Designing a Minibinder for an Mth938-like Protein

Our target is an Mth938-like domain-containing protein from Sphingomonadales, possibly just one domain of it: MRPSPSRIEGRTADGWVVAGRLYRPALLLTQAFAGTLPRLDFAALESVQLPELEGVELLLLGTGDTLRRPPMAFTEALRPRGWRVEPMDSASAARTFNVLAAEERLVGALIL

Our starting binder has 78 residues: RQYRFRFDGDDVYAVFSDEPLPDGRLYRFLFFVPVDAPDEVTVPALYFDRDRRYVGRADVRVRREGGEWRIFRIRPLR

This is the structural model for those sequences.
């Protein structure tokens, strides 16, 4: 039996909804992993350490209600893993993830 | 191929389009267009090579033709 791809069902005041569960303040999502980063806001991107996850070549970074440029340190820390970071507003990141994951692409999302 | 897609109050078309680039190869572009957009608009796109690997970003100029959105100009951004 093959599990269905994860999808982001929506946003509430209490977090992002995936498979009926809430994730806040940030959602980290791949095809095989869903979790939260409990103290991650935009400023903390400078020093965040993300778990090493399989199946990601493109990380969609949802930067909040509007696009904000992440610190260079964030993007550079992920380059050795082969993770290319594409920042966008969080709603755009969520819908892009849903479309690309349904196409079984090597995509992840970190959404604030 | 084109889907209407509703998420978090946004109502958009999600569009995949296969387009050649100057290197002579086909790439698959993904872009979104609001359902209430003008008939011609520039939007950001992500594009992938024929092995399904992520290549980069582009600005694409798209036009509504017969109920479908089609790219007529591509500016890769990397």
């Amino acid at each position: 039996m093959r599990p269905s791809p994860s999808r982001i069902e929506g946003r509430t005041a209490d977090g992002w909804v995936v498979a009926g569960r809430l994730y806040r303040p940030a959602l980290l999502l791949t095809q095989a992993f869903a979790g939260t980063l409990p103290r991650l806001d935009f400023a903390a991107l400078e020093s965040v350490q993300l778990p090493e996850l399989e199946g990601v070549e493109l990380l969609l970074l949802g930067t909040g209600d509007t696009l904000r440029r992440p610190p260079m340190a964030f993007t550079e820390a992920l380059r050795p893993r082969g993770w290319r970071v594409e920042p966008m507003d969080s709603a755009s990141a969520a819908r892009t993830f849903n479309v690309l994951a349904a196409e079984e692409r090597l995509v992840g999302a970190l959404i604030l | 191929r084109q889907y209407r897609f509703r998420f978090d109050g946004d109502d958009v078309y999600a569009v995949f389009s296969d387009e050649p680039l100057p290197d002579g190869r086909l790439y698959r572009f993904l872009f979104f267009v609001p359902v209430d957009a003008p008939d011609e608009v520039t939007v950001p796109a992500l594009y992938f090579d024929r092995d399904r690997r992520y290549v980069g970003r582009a600005d694409v100029r798209v036009r509504r033709e017969g109920g479908e959105w089609r790219i007529f100009r591509i500016r890769p951004l990397r």

The site centres on a helical stretch of the target, where nonpolar Ala94, Val99 and Leu100 lie among charged Arg95 and Glu103. Around it are strands bearing Gly10, Arg11, Trp16, Leu58, Arg84 and Glu86, and loops bearing Glu57 and Arg105. The binder faces this surface with its own strands and loops. All structures and outcomes here are computed predictions, and nothing has been measured. Each design makes replacements in the current lead, initially the starting binder.

1. Phe5→Lys and Val55→Asp versus the current lead: the predicted binding advantage goes to the lead. Phe5 rests against target Arg95 and Val99, whereas lysine only grazes Val99. Asp55 keeps the backbone hydrogen bond to target Arg84. Lost packing may matter, but either new charge could also be responsible.

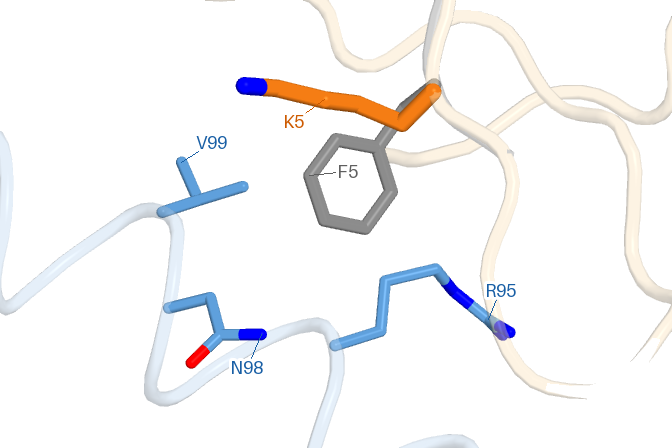
Phe5→Lys beside target Arg95, Asn98 and Val99, with the old side chain gray, the new one orange and target residues blue. In every panel, a dashed line is a polar contact in that particular model; the text counts only contacts that most of the models share.

2. Asp8→Lys, Phe48→Trp and Tyr54→Lys likely make a far poorer binder, with no reliable placement on the target. In the lead, Asp8 forms a salt bridge with target Arg11, and Phe48 meets target Leu58, Leu100 and Arg105. Tyr54 lies across target Glu57, Leu58, Arg84 and Glu86, hydrogen-bonding to Glu86. Lysines plausibly repel Arg11 and forfeit the ring's broad contact.

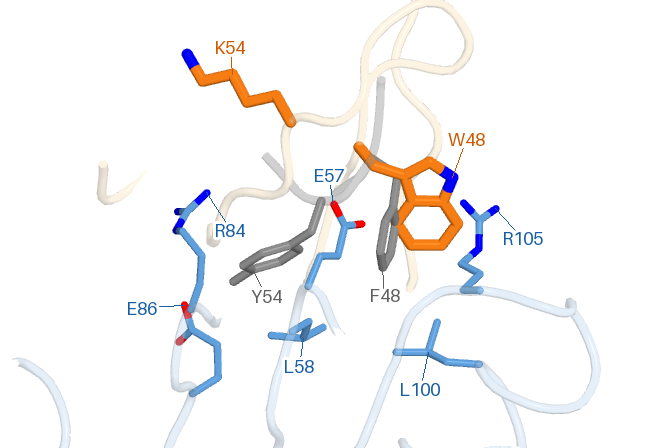
Phe48→Trp and Tyr54→Lys, laid onto the earlier pose, near target Glu57, Leu58, Arg84, Glu86, Leu100 and Arg105.

3. The predicted effect of Asp10→Gln and Tyr54→Trp on binding is strongly negative, and the docking is again uncertain. Glutamine lacks the charge that pairs Asp10 with target Arg95. Tryptophan remains aromatic, but is bulkier and has no hydroxyl to offer target Glu86. Either could explain the loss.

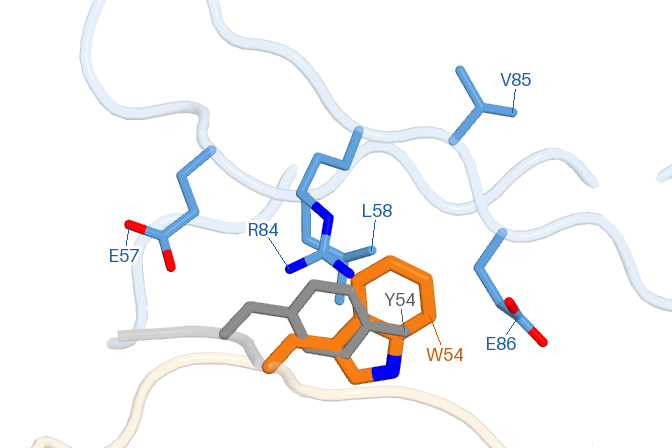
Tyr54→Trp among target Glu57, Leu58, Arg84 and Glu86.

4. Phe16→Ser, Leu46→Val and Phe48→Met are expected to yield a much looser binder, and no dependable complex emerges. Phe16 covers target Val99 and Glu103, while Leu46 only brushes target Leu58, Leu60, Thr96 and Leu100. Removing two rings and shortening the leucine probably leaves too little nonpolar surface to bury.

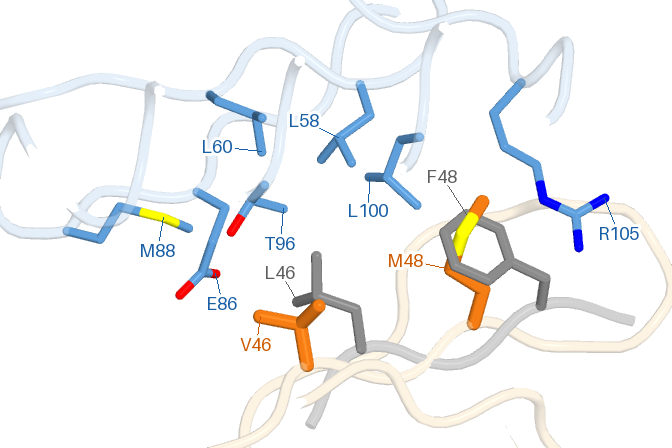
Phe48→Met and Leu46→Val near target Leu58, Leu60, Thr96, Leu100 and Arg105.

5. Phe7→Leu, Asp8→Asn and Ala14→Leu versus the current lead: a large predicted advantage to the lead, with the variant's position unresolved. Phe7 nestles among target Ile8, Gly10, Trp16, Ala94 and Arg95, a niche leucine may fill poorly. Asparagine gives up the charge facing target Arg11, and Leu14 adds bulk where alanine skims target Val99.

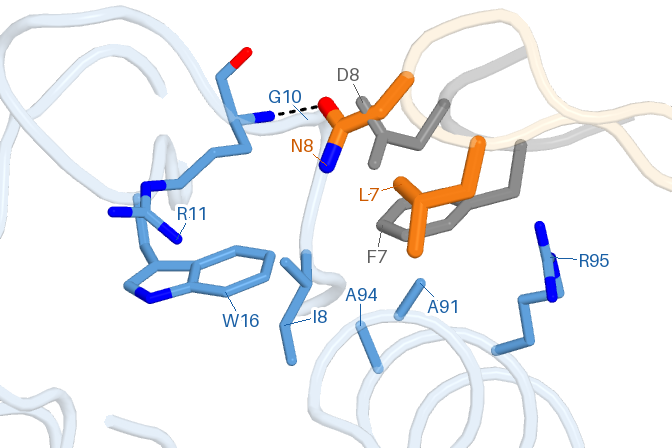
Phe7→Leu and Asp8→Asn near target Ile8, Gly10, Arg11, Trp16, Ala94 and Arg95.

6. Tyr3→Arg, Pro34→Ala and Arg50→Glu likely make a better binder, and we carry all three forward. Tyr3 has a glancing contact with target Glu103, and none of the new residues consistently reaches the target. The contacts do not explain this gain.

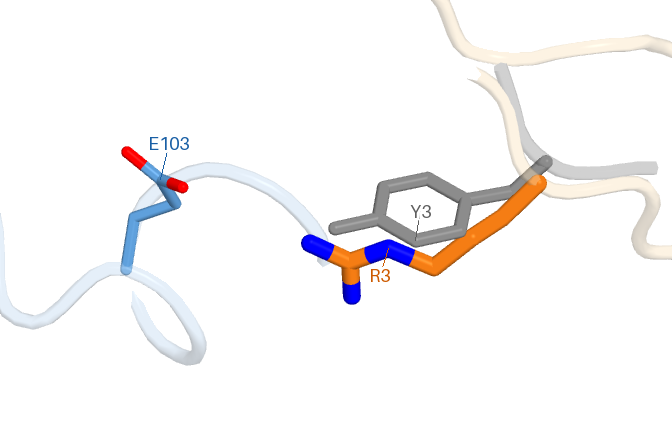
Tyr3→Arg near target Glu103.

7. The predicted effect of Phe5→Glu and Arg53→His on binding is positive, and this design becomes the current lead. Position 5 trades nonpolar contact with target Val99 for a salt bridge to target Arg7, while His53 swaps a salt bridge to target Glu57 for a hydrogen bond. The new charge pair may help, and Phe5 appears dispensable.

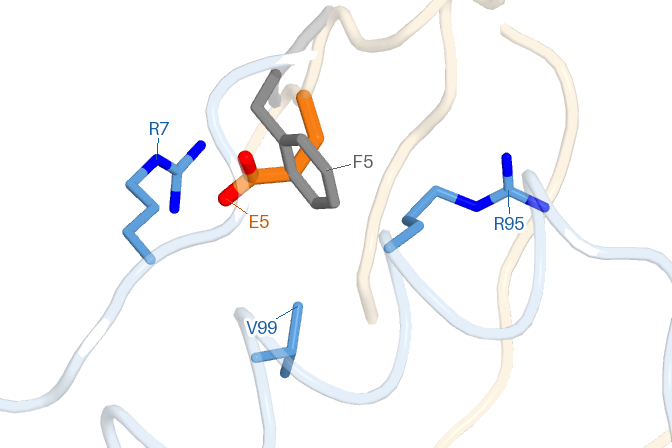
Phe5→Glu with target Arg7, Arg95 and Val99.

8. Phe32→Glu, Arg52→Trp and Val55→Gln are expected to yield a far looser binder. Glu32 gains a salt bridge to target Arg95 but gives up the ring's contact with Thr96 and Val99. Trp52 leans on target Glu103 and Glu104, losing the hydrogen bonds Arg52 makes with Glu103 and Arg105. Gln55 keeps the backbone bond to target Arg84. One added charge pair apparently cannot cover these losses.

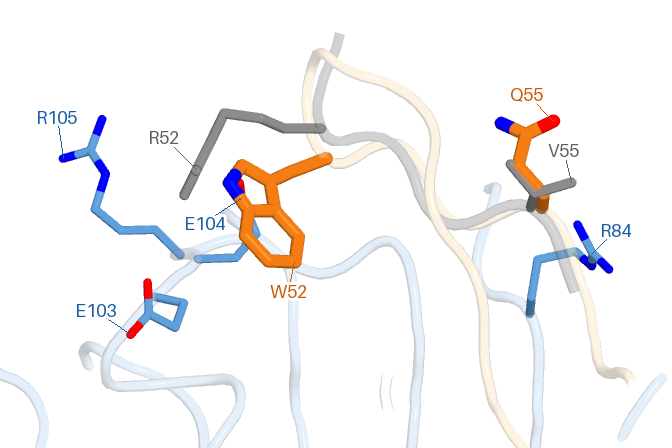
Arg52→Trp and Val55→Gln near target Arg84, Glu103, Glu104 and Arg105.

9. Phe7→Tyr, Asp10→Leu and Arg57→Glu versus the current lead: the predicted advantage lies heavily with the lead. Tyr7 loses target Ile8 and Trp16 while picking up Ala91. Leu10 cannot pair with target Arg95, and the binder's new Glu57 sets a negative charge beside target Glu86, its former salt-bridge partner. Binder Arg78 takes over that pairing, seemingly without making up the difference.

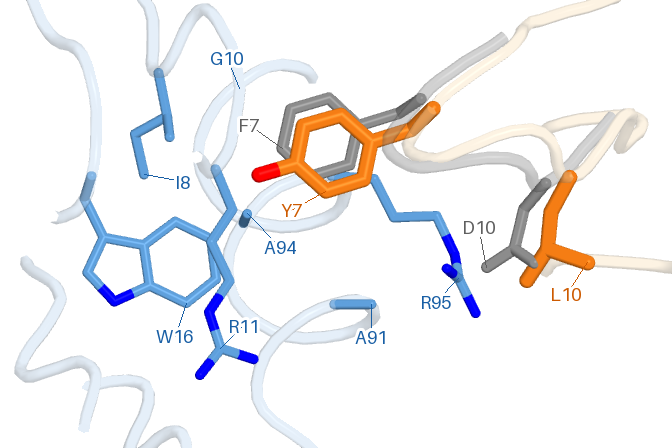
Phe7→Tyr and Asp10→Leu near target Ile8, Gly10, Trp16, Ala91, Ala94 and Arg95.

10. Glu5→Val, Ala14→Val and Phe48→Trp likely make a better binder, and all three enter the current lead. Val14 sits firmly against target Val99, which alanine only skims. Trp48 keeps target Leu100 and Arg105 but loses Leu58, and Val5 drops the salt bridge to target Arg7. Elsewhere, binder Phe7 and Val12 settle against target Arg95, and binder Leu46 against target Glu86. Closer packing plausibly outweighs the lost polar contacts, and Trp48 alone seems unlikely to explain design 2.

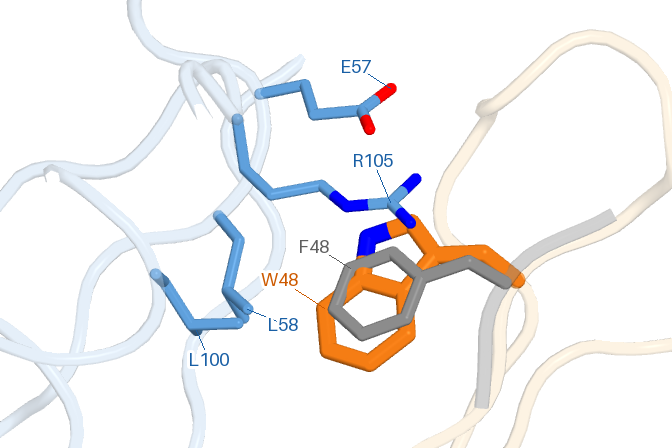
Phe48→Trp among target Glu57, Leu58, Leu100 and Arg105.

11. The predicted effect of Asp8→Tyr, Leu30→Lys and Phe32→Tyr on binding is strongly negative. Tyr8 exchanges the salt bridge with target Arg11 for a hydrogen bond to its backbone. Lys30 loses leucine's snug contact with target Val99 and Leu100, and Tyr32 hydrogen-bonds to target Thr96 but leaves Val99. The new polar bonds seem poor compensation for uncovering this nonpolar patch.

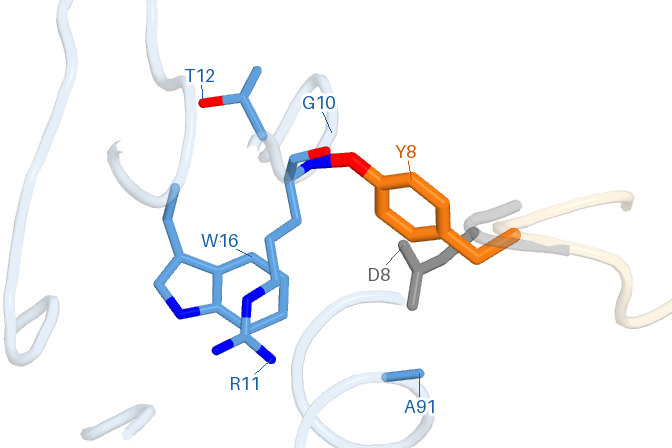
Asp8→Tyr near target Gly10, Arg11, Trp16 and Ala91.

12. Phe16→Tyr, Leu46→Asn and Trp48→Phe are expected to yield a much looser binder. Tyr16 keeps its neighbours and adds a hydrogen bond to target Glu103, and Phe48 still meets target Leu100 and Arg105. Asn46 only brushes target Glu86, Met88 and Thr96, where leucine presses against Glu86. Burying polar groups may be costly, but these modest contact changes hardly explain so large a drop.

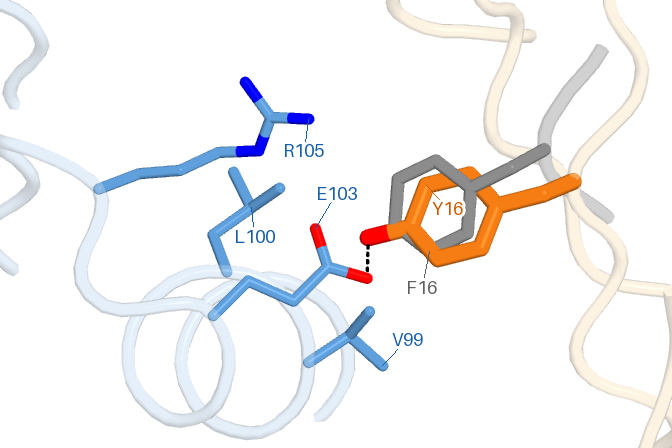
Phe16→Tyr near target Val99, Leu100, Glu103 and Arg105.

13. Phe16→His and Tyr54→Asn versus the current lead: a wide predicted advantage to the lead, and no trustworthy docking for the variant. Histidine offers target Val99 a smaller, more polar ring. Asparagine is probably too short to span target Glu57, Leu58, Arg84 and Glu86 as tyrosine does.

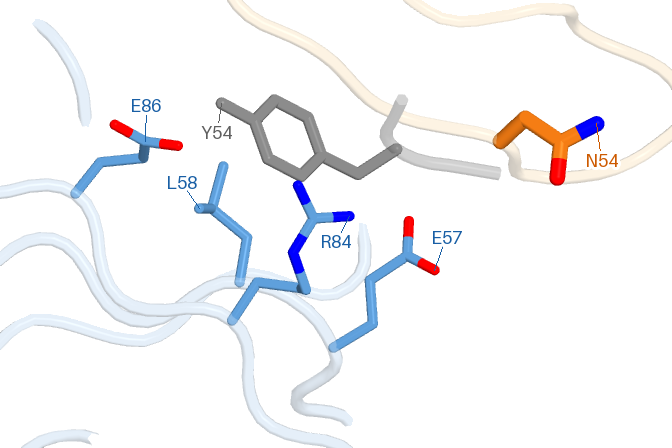
Tyr54→Asn, laid onto the earlier pose, with target Glu57, Leu58, Arg84 and Glu86.

14. Val12→Arg and His53→Arg likely leave binding on par with the current lead, which we keep. Arg12 still lies against target Arg95 despite their shared positive charge, and either residue at 53 only grazes target Glu57. Both positions appear tolerant.

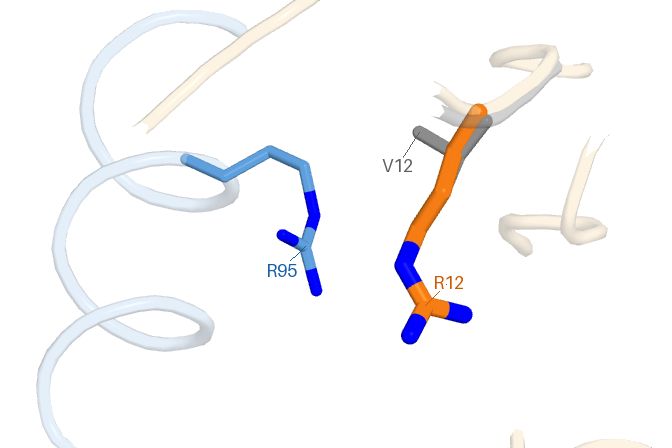
Val12→Arg beside target Arg95.

15. The predicted effect of Asp8→Glu, Val12→Ala and Leu30→Tyr on binding is neutral, so the lead stays. Glu8 remains acidic but trades the salt bridge with target Arg11 for a hydrogen bond to its backbone. Ala12 largely withdraws from target Arg95. Tyr30 leaves target Val99, keeps Leu100 and hydrogen-bonds to Glu103 and Arg105. Gains and losses may simply cancel.

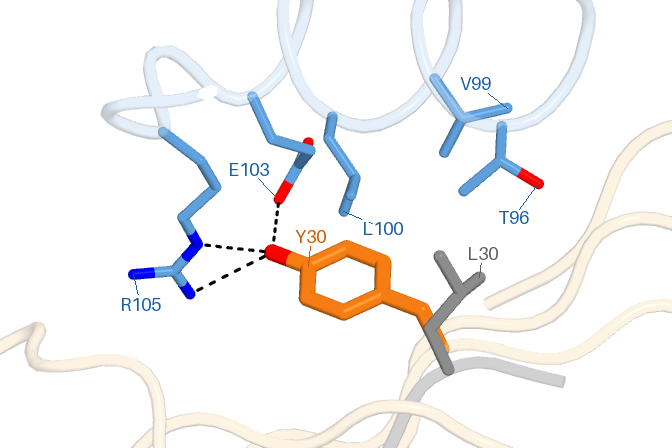
Leu30→Tyr among target Val99, Leu100, Glu103 and Arg105.

16. Arg3→Tyr and Phe16→Asp are expected to yield a far looser binder. Tyr3 gains a hydrogen bond to target Glu103, but Asp16 loses hold of both Val99 and Glu103. Farther away, binder Phe7 slips from target Gly10 and Ala94, and binder Asp8 loses its salt bridge. Since the starting binder already has Tyr3, replacing the ring at 16 with an acid is the likelier cause.

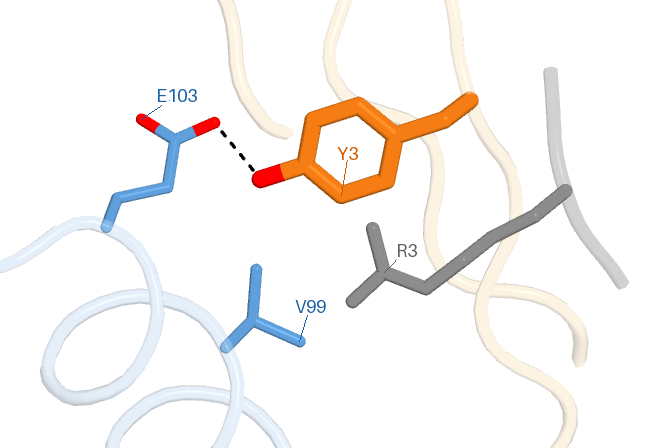
Arg3→Tyr near target Val99 and Glu103, with the old binder laid onto the new pose.

17. Phe7→Met and His53→Lys versus the current lead: the predicted advantage goes decisively to the lead. Methionine keeps target Ile8 and Ala94 but loses Gly10, Trp16 and Arg95. Lys53 grazes target Glu57 just as histidine does, and design 14 tolerates a positive charge there, so suspicion falls on the missing Phe7 ring.

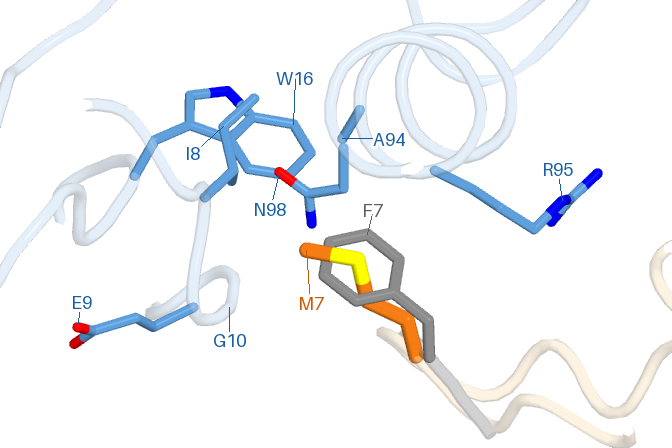
Phe7→Met among target Ile8, Gly10, Trp16, Ala94 and Arg95.

18. Asp8→Ile and Arg52→Tyr likely make a far poorer binder. Ile8 meets target Gly10 and Trp16 but abandons Arg11. Tyr52 rests on target Arg105, removing a close pairing of positive charges, yet loses the hydrogen bonds to the backbone of target Glu103 and Glu104. Binder Trp48 also loses target Arg105. Both loops seem better served by their charged residues.

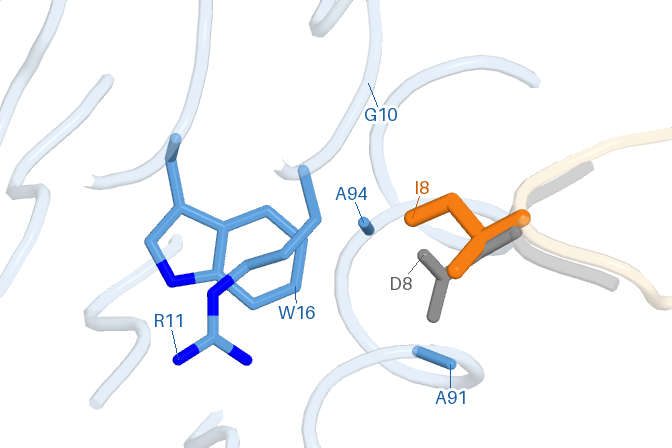
Asp8→Ile near target Gly10, Arg11, Trp16 and Ala91.

Design 10 is the overall best, with a confidently modelled interface and far better predicted binding than the start. It carries Tyr3→Arg, Phe5→Val, Ala14→Val, Pro34→Ala, Phe48→Trp, Arg50→Glu and Arg53→His.

Its sequence is: RQRRVRFDGDDVYVVFSDEPLPDGRLYRFLFFVAVDAPDEVTVPALYWDEDRHYVGRADVRVRREGGEWRIFRIRPLR

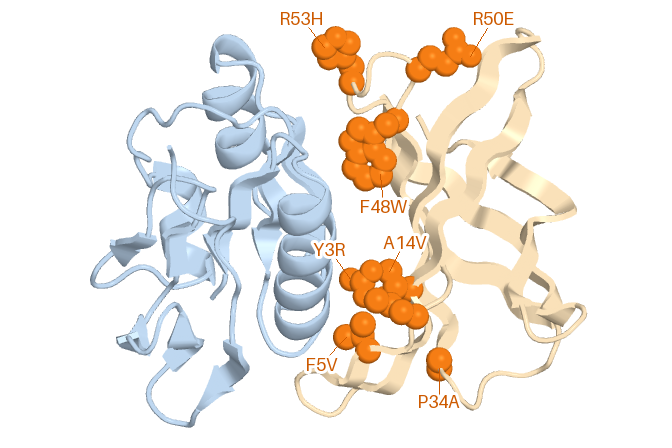
The final complex, with the target pale blue, the binder pale orange and side chains that differ from the start as orange spheres.

So what does this target want? Every design changes several residues, so our preferences for single positions are inferences. The predictions favor a nonpolar cover for target Val99 and Leu100, built from binder Val14, Phe16, Leu30, Phe32 and Trp48, with Leu46 alongside. They favor Phe7 in the niche by target Trp16 and Ala94, and Tyr54 spanning target Glu57, Leu58, Arg84 and Glu86.

Around these, they favor complementary charges: an acid at binder position 8 facing target Arg11, Asp10 facing target Arg95, and Arg57 facing target Glu86. Binder Arg52 bonds to the target backbone at Glu103 and Glu104, and binder Val55 makes a backbone bond to target Arg84. Binder positions 5, 12 and 53 allow more freedom, and 30 can take tyrosine.

The predictions argue against losing the acids at 8 and 10, putting an aromatic at 52, or bringing charge onto the nonpolar patch. Above all, they favor keeping Phe7, Phe16, Phe32 and Tyr54, since every design that replaces one of them, even with another aromatic, is predicted to bind far worse.